Engineer: The target is a putative eukaryotic calmodulin, a calcium-sensing protein. Its site is mostly helical, rich in methionine and phenylalanine, and includes several charged residues.

The target sequence is: MADETTTELPEENLSVEKIAEFREAFNLFDKDGDGNITTKELGTCMRSLGQNPTEAEIAELICEVDVEGTGLIDFTSFVLIMAKKIKDVDNEEELREAFRIFDKEGNGFITASELRHIMMNLGEKLTEEECDEMIREADVMGDGNINYEEFVTMMMSK

The starting design, a 65-residue minibinder, is: SSSRRRREREARDIRIPEELTVLVLQYMALRRELARRGGRDPEIEARLRYLRRRVFELLREFKQR

Analyst: Every structure and binding change here is a computational prediction, not an observation. Each design makes replacements in the template, meaning the best binder so far, and is compared with it.

Engineer: Binder Ala29, in the first helix, only grazes target Glu137. Tell me whether Ala29 to Met affects binding.

Analyst: It seems to: predicted binding weakens sharply. The design has no reliable placement on the target, so there are no contacts to explain why. The template stays.

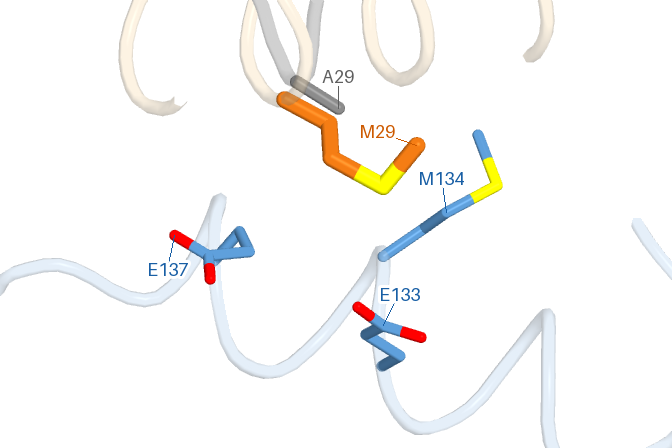
Ala29 to Met beside target Glu133, Met134 and Glu137, with the old side chain gray, the new one orange and target residues blue. Dashes in these pictures mark polar contacts in a single prediction; the description keeps to bonds found in a majority of the models.

Engineer: I only have budget for improvements. Binder Glu18 rests against target Phe102 and Ile118. Does Glu18 to Asp qualify?

Analyst: It doesn't; predicted binding goes far down, with no dependable bound structure. Aspartate keeps the charge but is one carbon shorter, so reach toward those hydrophobic residues may matter.

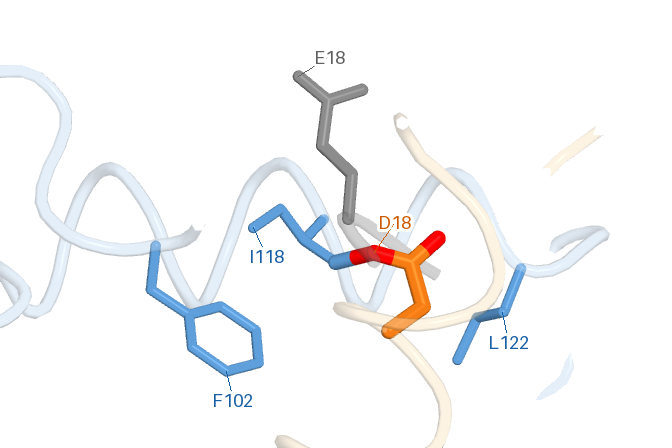
Glu18 to Asp, with target Phe102, Ile118 and Leu122.

Engineer: At that same contact with target Phe102 and Ile118, would swapping the template for the Glu18 to Pro design improve our hit?

Analyst: No, a large predicted setback, and the binding mode is uncertain. Proline also lacks glutamate's reach, and without a backbone amide hydrogen it may disturb the helix. Glu18 stays.

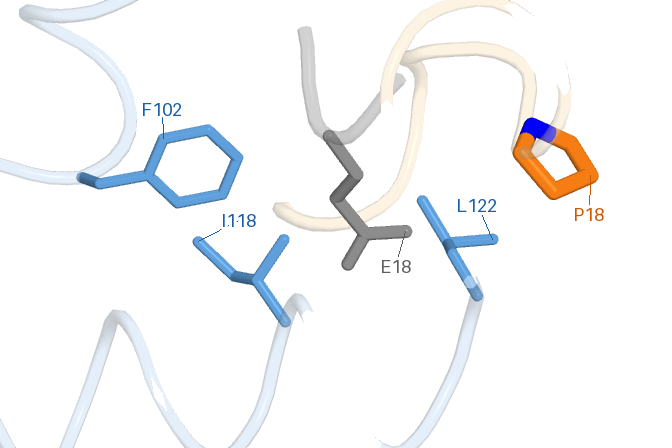
Glu18 to Pro, overlaid on the template's pose, with target Phe102, Ile118 and Leu122.

Engineer: In the binder's second helix, Leu59 lies against target Glu94 and Leu95. I'm curious whether Leu59 to Tyr leaves the target bound more firmly.

Analyst: No, much less firmly in the prediction, and no convincing complex emerges. A bulky ring with a polar hydroxyl probably fits poorly in the space leucine occupies.

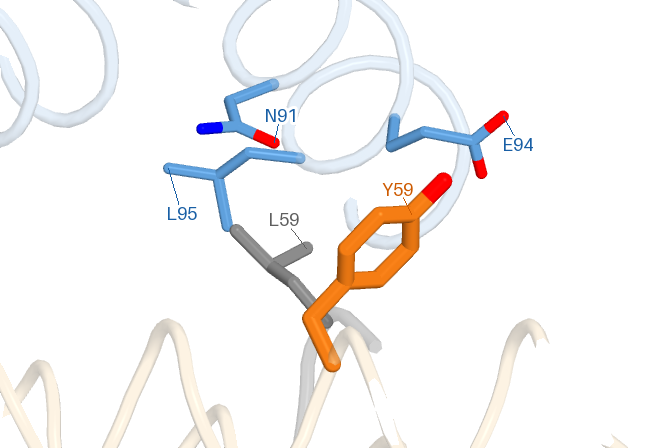
Leu59 to Tyr, overlaid on the template's pose, with target Asn91, Glu94 and Leu95.

Engineer: Its neighbor Arg60 has no lasting contact with the target. Tell me whether Arg60 to Glu affects binding.

Analyst: It seems to: predicted binding improves. Glu60 only brushes target Lys87 and Asn91, so the likely reason is electrostatic, a negative charge suiting the nearby lysine better than a positive one. This design becomes the template.

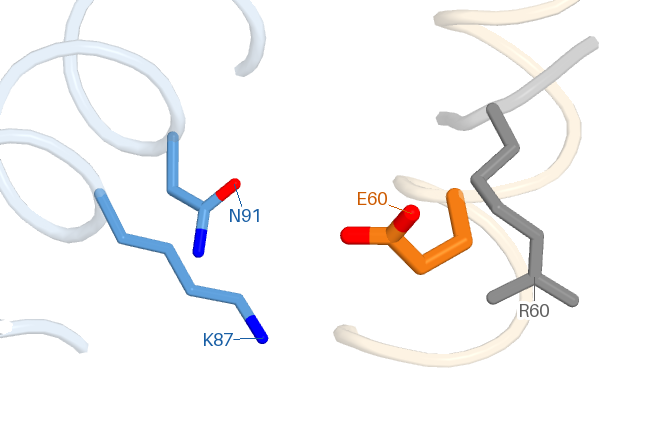
Arg60 to Glu, with target Lys87 and Asn91.

Engineer: In this template, binder Ala29 sits against target Glu137 and Ala138. Does Ala29 to Met earn a place in my budget here?

Analyst: It does; predicted binding goes up, and Met29 is carried forward. It touches target Glu133, Met134 and Glu137, plausibly covering surface that alanine cannot reach. Nearby packing shifts too: binder Val22 gains target Met119, while binder Leu20 loses target Leu95. The same replacement fares badly without Glu60, so background matters, though the contacts don't explain the reversal.

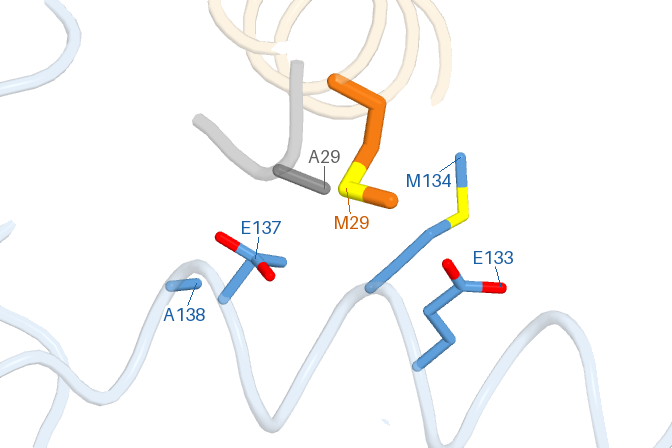
Ala29 to Met, with target Glu133, Met134, Glu137 and Ala138.

Engineer: Binder Tyr27, in the first helix, leans on target Met154 and Met155. Would moving to Tyr27 to Val improve our hit?

Analyst: No, a predicted setback. Valine still touches both methionines, but binder Arg52 loses its packing against target Met155, among other shifts. Sulfur-containing side chains pair well with aromatic rings, and small, branched valine may be a poor substitute.

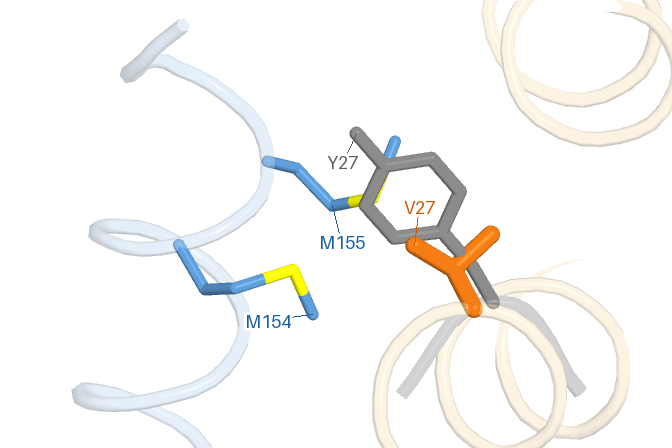
Tyr27 to Val, with target Met154 and Met155.

Engineer: Binder Glu60 lightly touches target Lys87 and Asn91. Does Glu60 to Tyr hold the target more firmly than the template does?

Analyst: No, less firmly, as modelled. Tyrosine meets target Arg47 instead, and binder Arg52 loses its hydrogen bond to the backbone of target Ser157. Giving up the negative charge near target Lys87 probably costs more than the new contact returns.

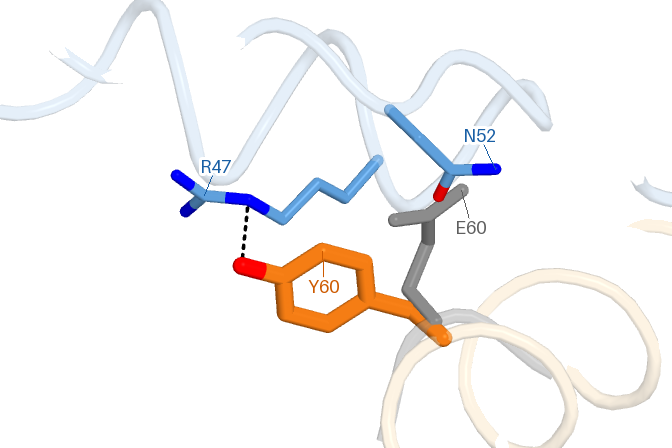
Glu60 to Tyr, with the template overlaid on the new pose beside target Arg47 and Asn52.

Engineer: Binder Thr21, in the first helix, contacts target Phe99 and Ile118. Tell me whether Thr21 to Tyr affects binding.

Analyst: It doesn't appear to; predicted binding is about the same, so Thr21 stays. Tyrosine keeps both contacts, adds target Phe102, Ile110, Leu115, Tyr148 and Phe151, and hydrogen-bonds to the backbone of target Phe99. The pocket seems to have room for a ring, but the contacts don't explain why filling it gains nothing.

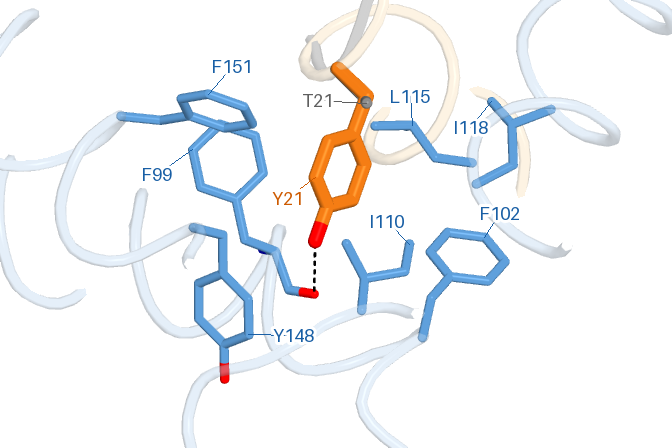
Thr21 to Tyr, with target Phe99, Phe102, Ile110, Leu115, Ile118, Tyr148 and Phe151.

Engineer: Binder Glu18 meets target Phe102 and Ile118. Binder Lys63, in the second helix, touches target Glu94, salt-bridges to Asp90 and hydrogen-bonds to Asn91. Does Glu18 to Met with Lys63 to Arg qualify for my budget?

Analyst: It doesn't; predicted binding is flat, and the template stands. Met18 keeps both contacts and adds target Asn121 and Leu122. Arg63 retains the hydrogen bond but loses the salt bridge. A gain and a loss may cancel, or both replacements may be neutral.

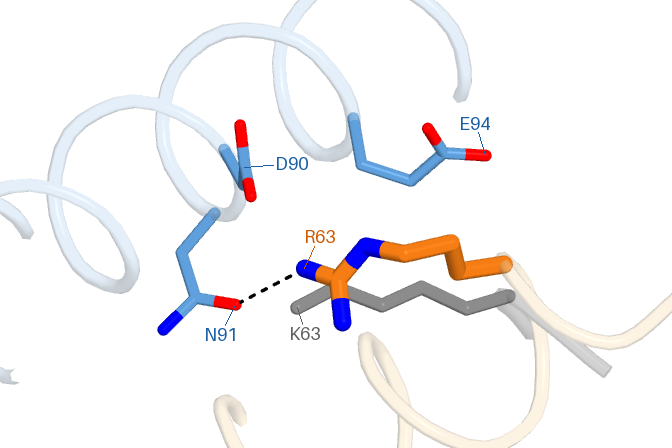
Lys63 to Arg, with target Asp90, Asn91 and Glu94.

Engineer: Binder Val22 nestles against target Met119 and Leu122, and binder Lys63 engages target Asp90, Asn91 and Glu94. Would Val22 to Ala with Lys63 to Ile improve our hit?

Analyst: No, a major predicted setback, with no trustworthy docked arrangement. Alanine offers less hydrophobic surface, and isoleucine cannot make lysine's polar bonds. Either or both could be responsible.

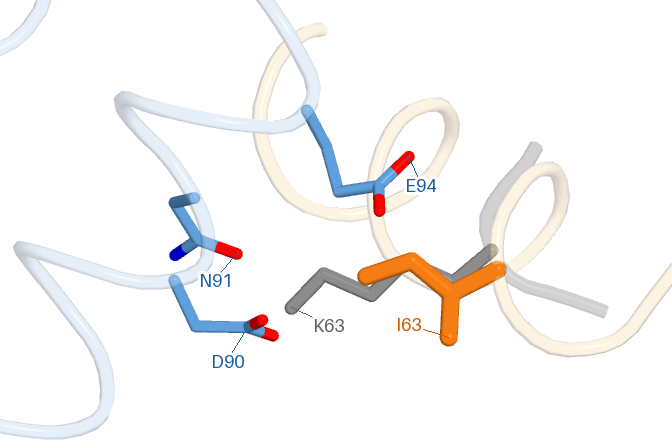
Lys63 to Ile, overlaid on the template's pose, with target Asp90, Asn91 and Glu94.

Engineer: Binder Met29 spans target Glu133, Met134 and Glu137, while binder Glu60 skims target Lys87 and Asn91. I'm curious whether Met29 to Leu with Glu60 to Arg binds more firmly.

Analyst: No, it is expected to bind far less firmly. Leu29 keeps target Met134 and Glu137 but misses Glu133, and Arg60 puts a positive charge near target Lys87. Repulsion fits the earlier comparison at position 60, but leucine's share cannot be separated.

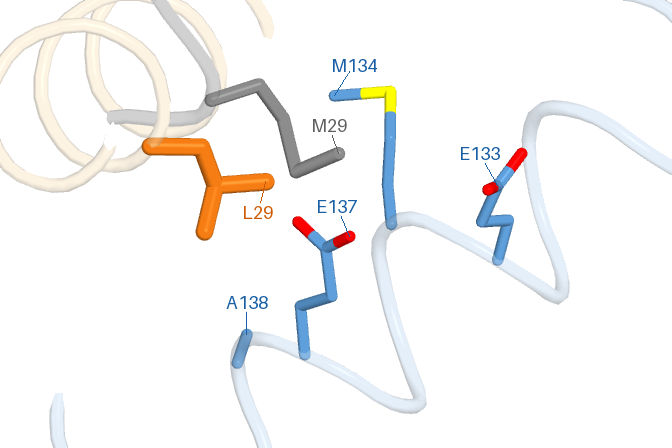
Met29 to Leu, with target Glu133, Met134, Glu137 and Ala138.

Engineer: Back at binder Tyr27, against target Met154 and Met155, tell me whether Tyr27 to Ile affects binding.

Analyst: It seems to: computed binding weakens greatly, and the binder's position is unresolved. Like valine, isoleucine branches close to the backbone and lacks a ring, which suggests that hydrophobicity alone is insufficient here.

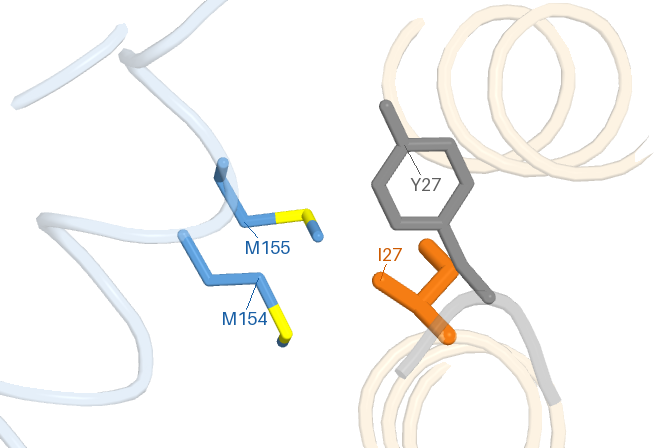
Tyr27 to Ile, with target Met154 and Met155.

Engineer: In the binder's first helix, Asp13 has no consistent target contact, and Pro17 touches target Ala98, Ile101 and Phe102. Does Asp13 to Ala with Pro17 to Ala qualify for the budget?

Analyst: It qualifies; predicted binding goes up, and both replacements enter the template. Ala13 grazes target Ile101, Ala17 keeps target Ala98 and Phe102, and binder Arg65 gains a salt bridge to target Glu94. Alanine favors a helix more than aspartate or proline does, so a steadier helix is plausible, but neither replacement can take the credit alone.

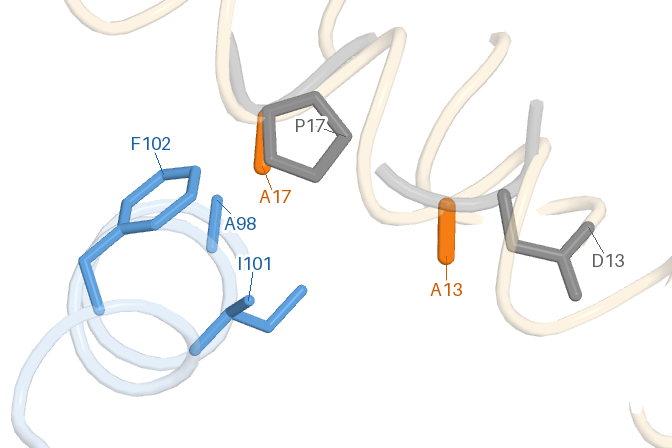
Pro17 to Ala and Asp13 to Ala, with target Ala98, Ile101 and Phe102.

Engineer: Along that helix, binder Leu25 sits among target Leu115, Met119 and Phe151, and binder Arg31 just reaches target Met154 and Ser157. Would Leu25 to Glu with Arg31 to Lys improve on the template?

Analyst: No, a severe predicted setback, without a credible bound pose. Burying a charge among hydrophobic residues is the likelier cause, although the milder lysine replacement isn't tested alone.

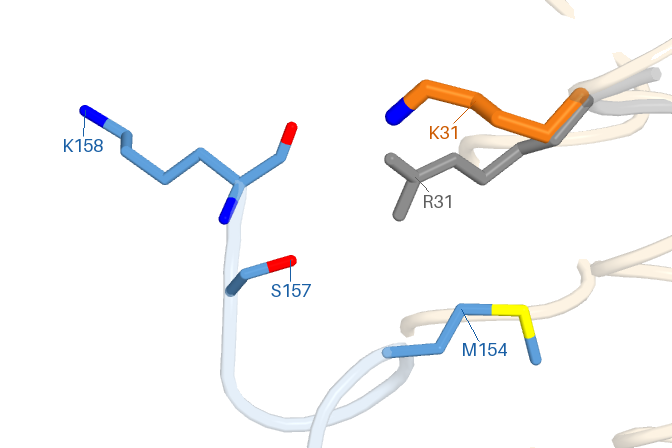
Arg31 to Lys, overlaid on the template's pose, with target Met154, Ser157 and Lys158.

Engineer: Binder Arg52, in the second helix, rests on target Met155 and hydrogen-bonds to the backbone there and at Ser157. Binder Arg65, in the terminal loop, salt-bridges to target Glu94. Does Arg52 to Tyr with Arg65 to Trp leave the target bound more firmly?

Analyst: No, about as firmly in the prediction, so both arginines stay. Tyr52 keeps the packing without the hydrogen bonds, and Trp65 finds no stable partner. Those polar bonds may contribute little, unless the two replacements offset each other.

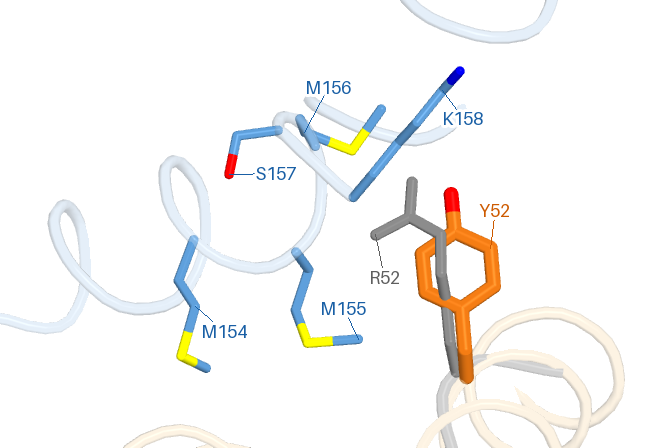
Arg52 to Tyr, with target Met154, Met155, Met156, Ser157 and Lys158.

Engineer: Binder Thr21 touches target Phe99 and Ile118, and binder Leu25 touches target Leu115, Met119 and Phe151. Tell me whether Thr21 to Gly with Leu25 to Ile affects binding.

Analyst: It seems to: predicted binding weakens. Gly21 makes only faint contact with target Phe99 and Leu115, while Ile25 trades target Phe151 for Met134, Ile135 and Ile146. Glycine may cost both packing and helix stability, but isoleucine's different shape could also contribute.

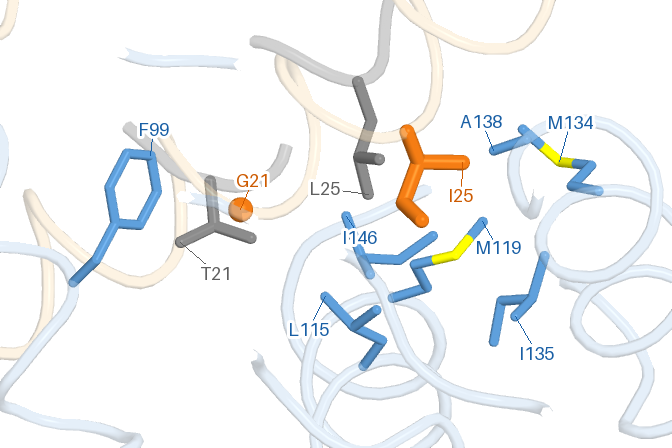
Leu25 to Ile and Thr21 to Gly, with target Phe99, Leu115, Met119, Met134, Ile135, Ala138 and Ile146.

Engineer: Binder Leu59 fits against target Asn91, Glu94 and Leu95. With my budget limited to improvements, does Leu59 to Glu qualify?

Analyst: It doesn't; predicted binding drops steeply, and no well-defined complex appears. Glutamate probably sacrifices hydrophobic contact with target Leu95 while bringing a like charge toward target Glu94.

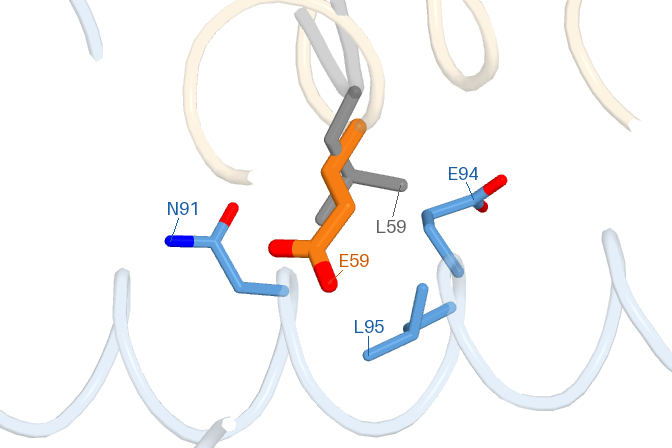
Leu59 to Glu, overlaid on the template's pose, with target Asn91, Glu94 and Leu95.

Engineer: Which design is best overall?

Analyst: The one carrying Asp13 to Ala, Pro17 to Ala, Ala29 to Met and Arg60 to Glu. It is predicted to bind far better than the start, with a confidently modelled interface in which binder Glu60 forms a salt bridge to target Lys87.

Its sequence is: SSSRRRREREARAIRIAEELTVLVLQYMMLRRELARRGGRDPEIEARLRYLRRRVFELLEEFKQR

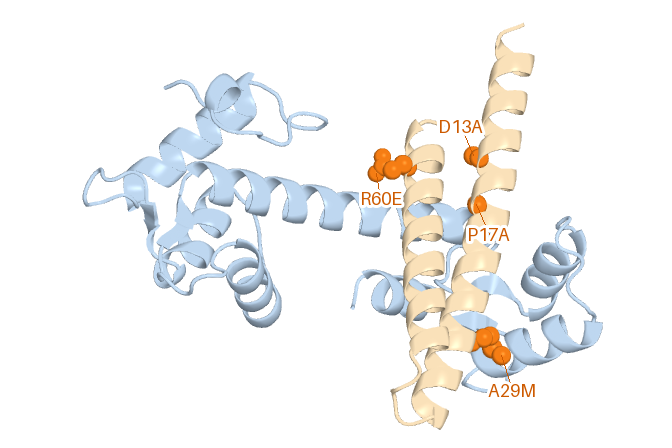
The whole final complex, with the target pale blue, the binder pale orange and side chains that differ from the start as orange spheres.

Engineer: What does this target want from a binder?

Analyst: The predictions favor two helices presenting a largely hydrophobic face. On the binder's first helix, that means leucine at 25 among target Leu115, Met119 and Phe151, an aromatic ring at 27 against target Met154 and Met155, and a long side chain at 18 reaching target Phe102 and Ile118. Binder Val22, Val24 and Met28 extend that face. Alanines at 13 and 17 are favored as a pair, and methionine at 29 once Glu60 is present.

On the second helix, the predictions favor leucine at 59 against target Leu95, an acid at 60 near target Lys87, and probably a basic, hydrogen-bonding residue at 63 near target Asn91. They disfavor aspartate or proline at 18, valine or isoleucine at 27, tyrosine or glutamate at 59, and arginine or tyrosine at 60. Paired replacements also caution against glycine at 21 and charge at 25. Extra contacts alone, as with tyrosine at 21, need not improve predicted binding.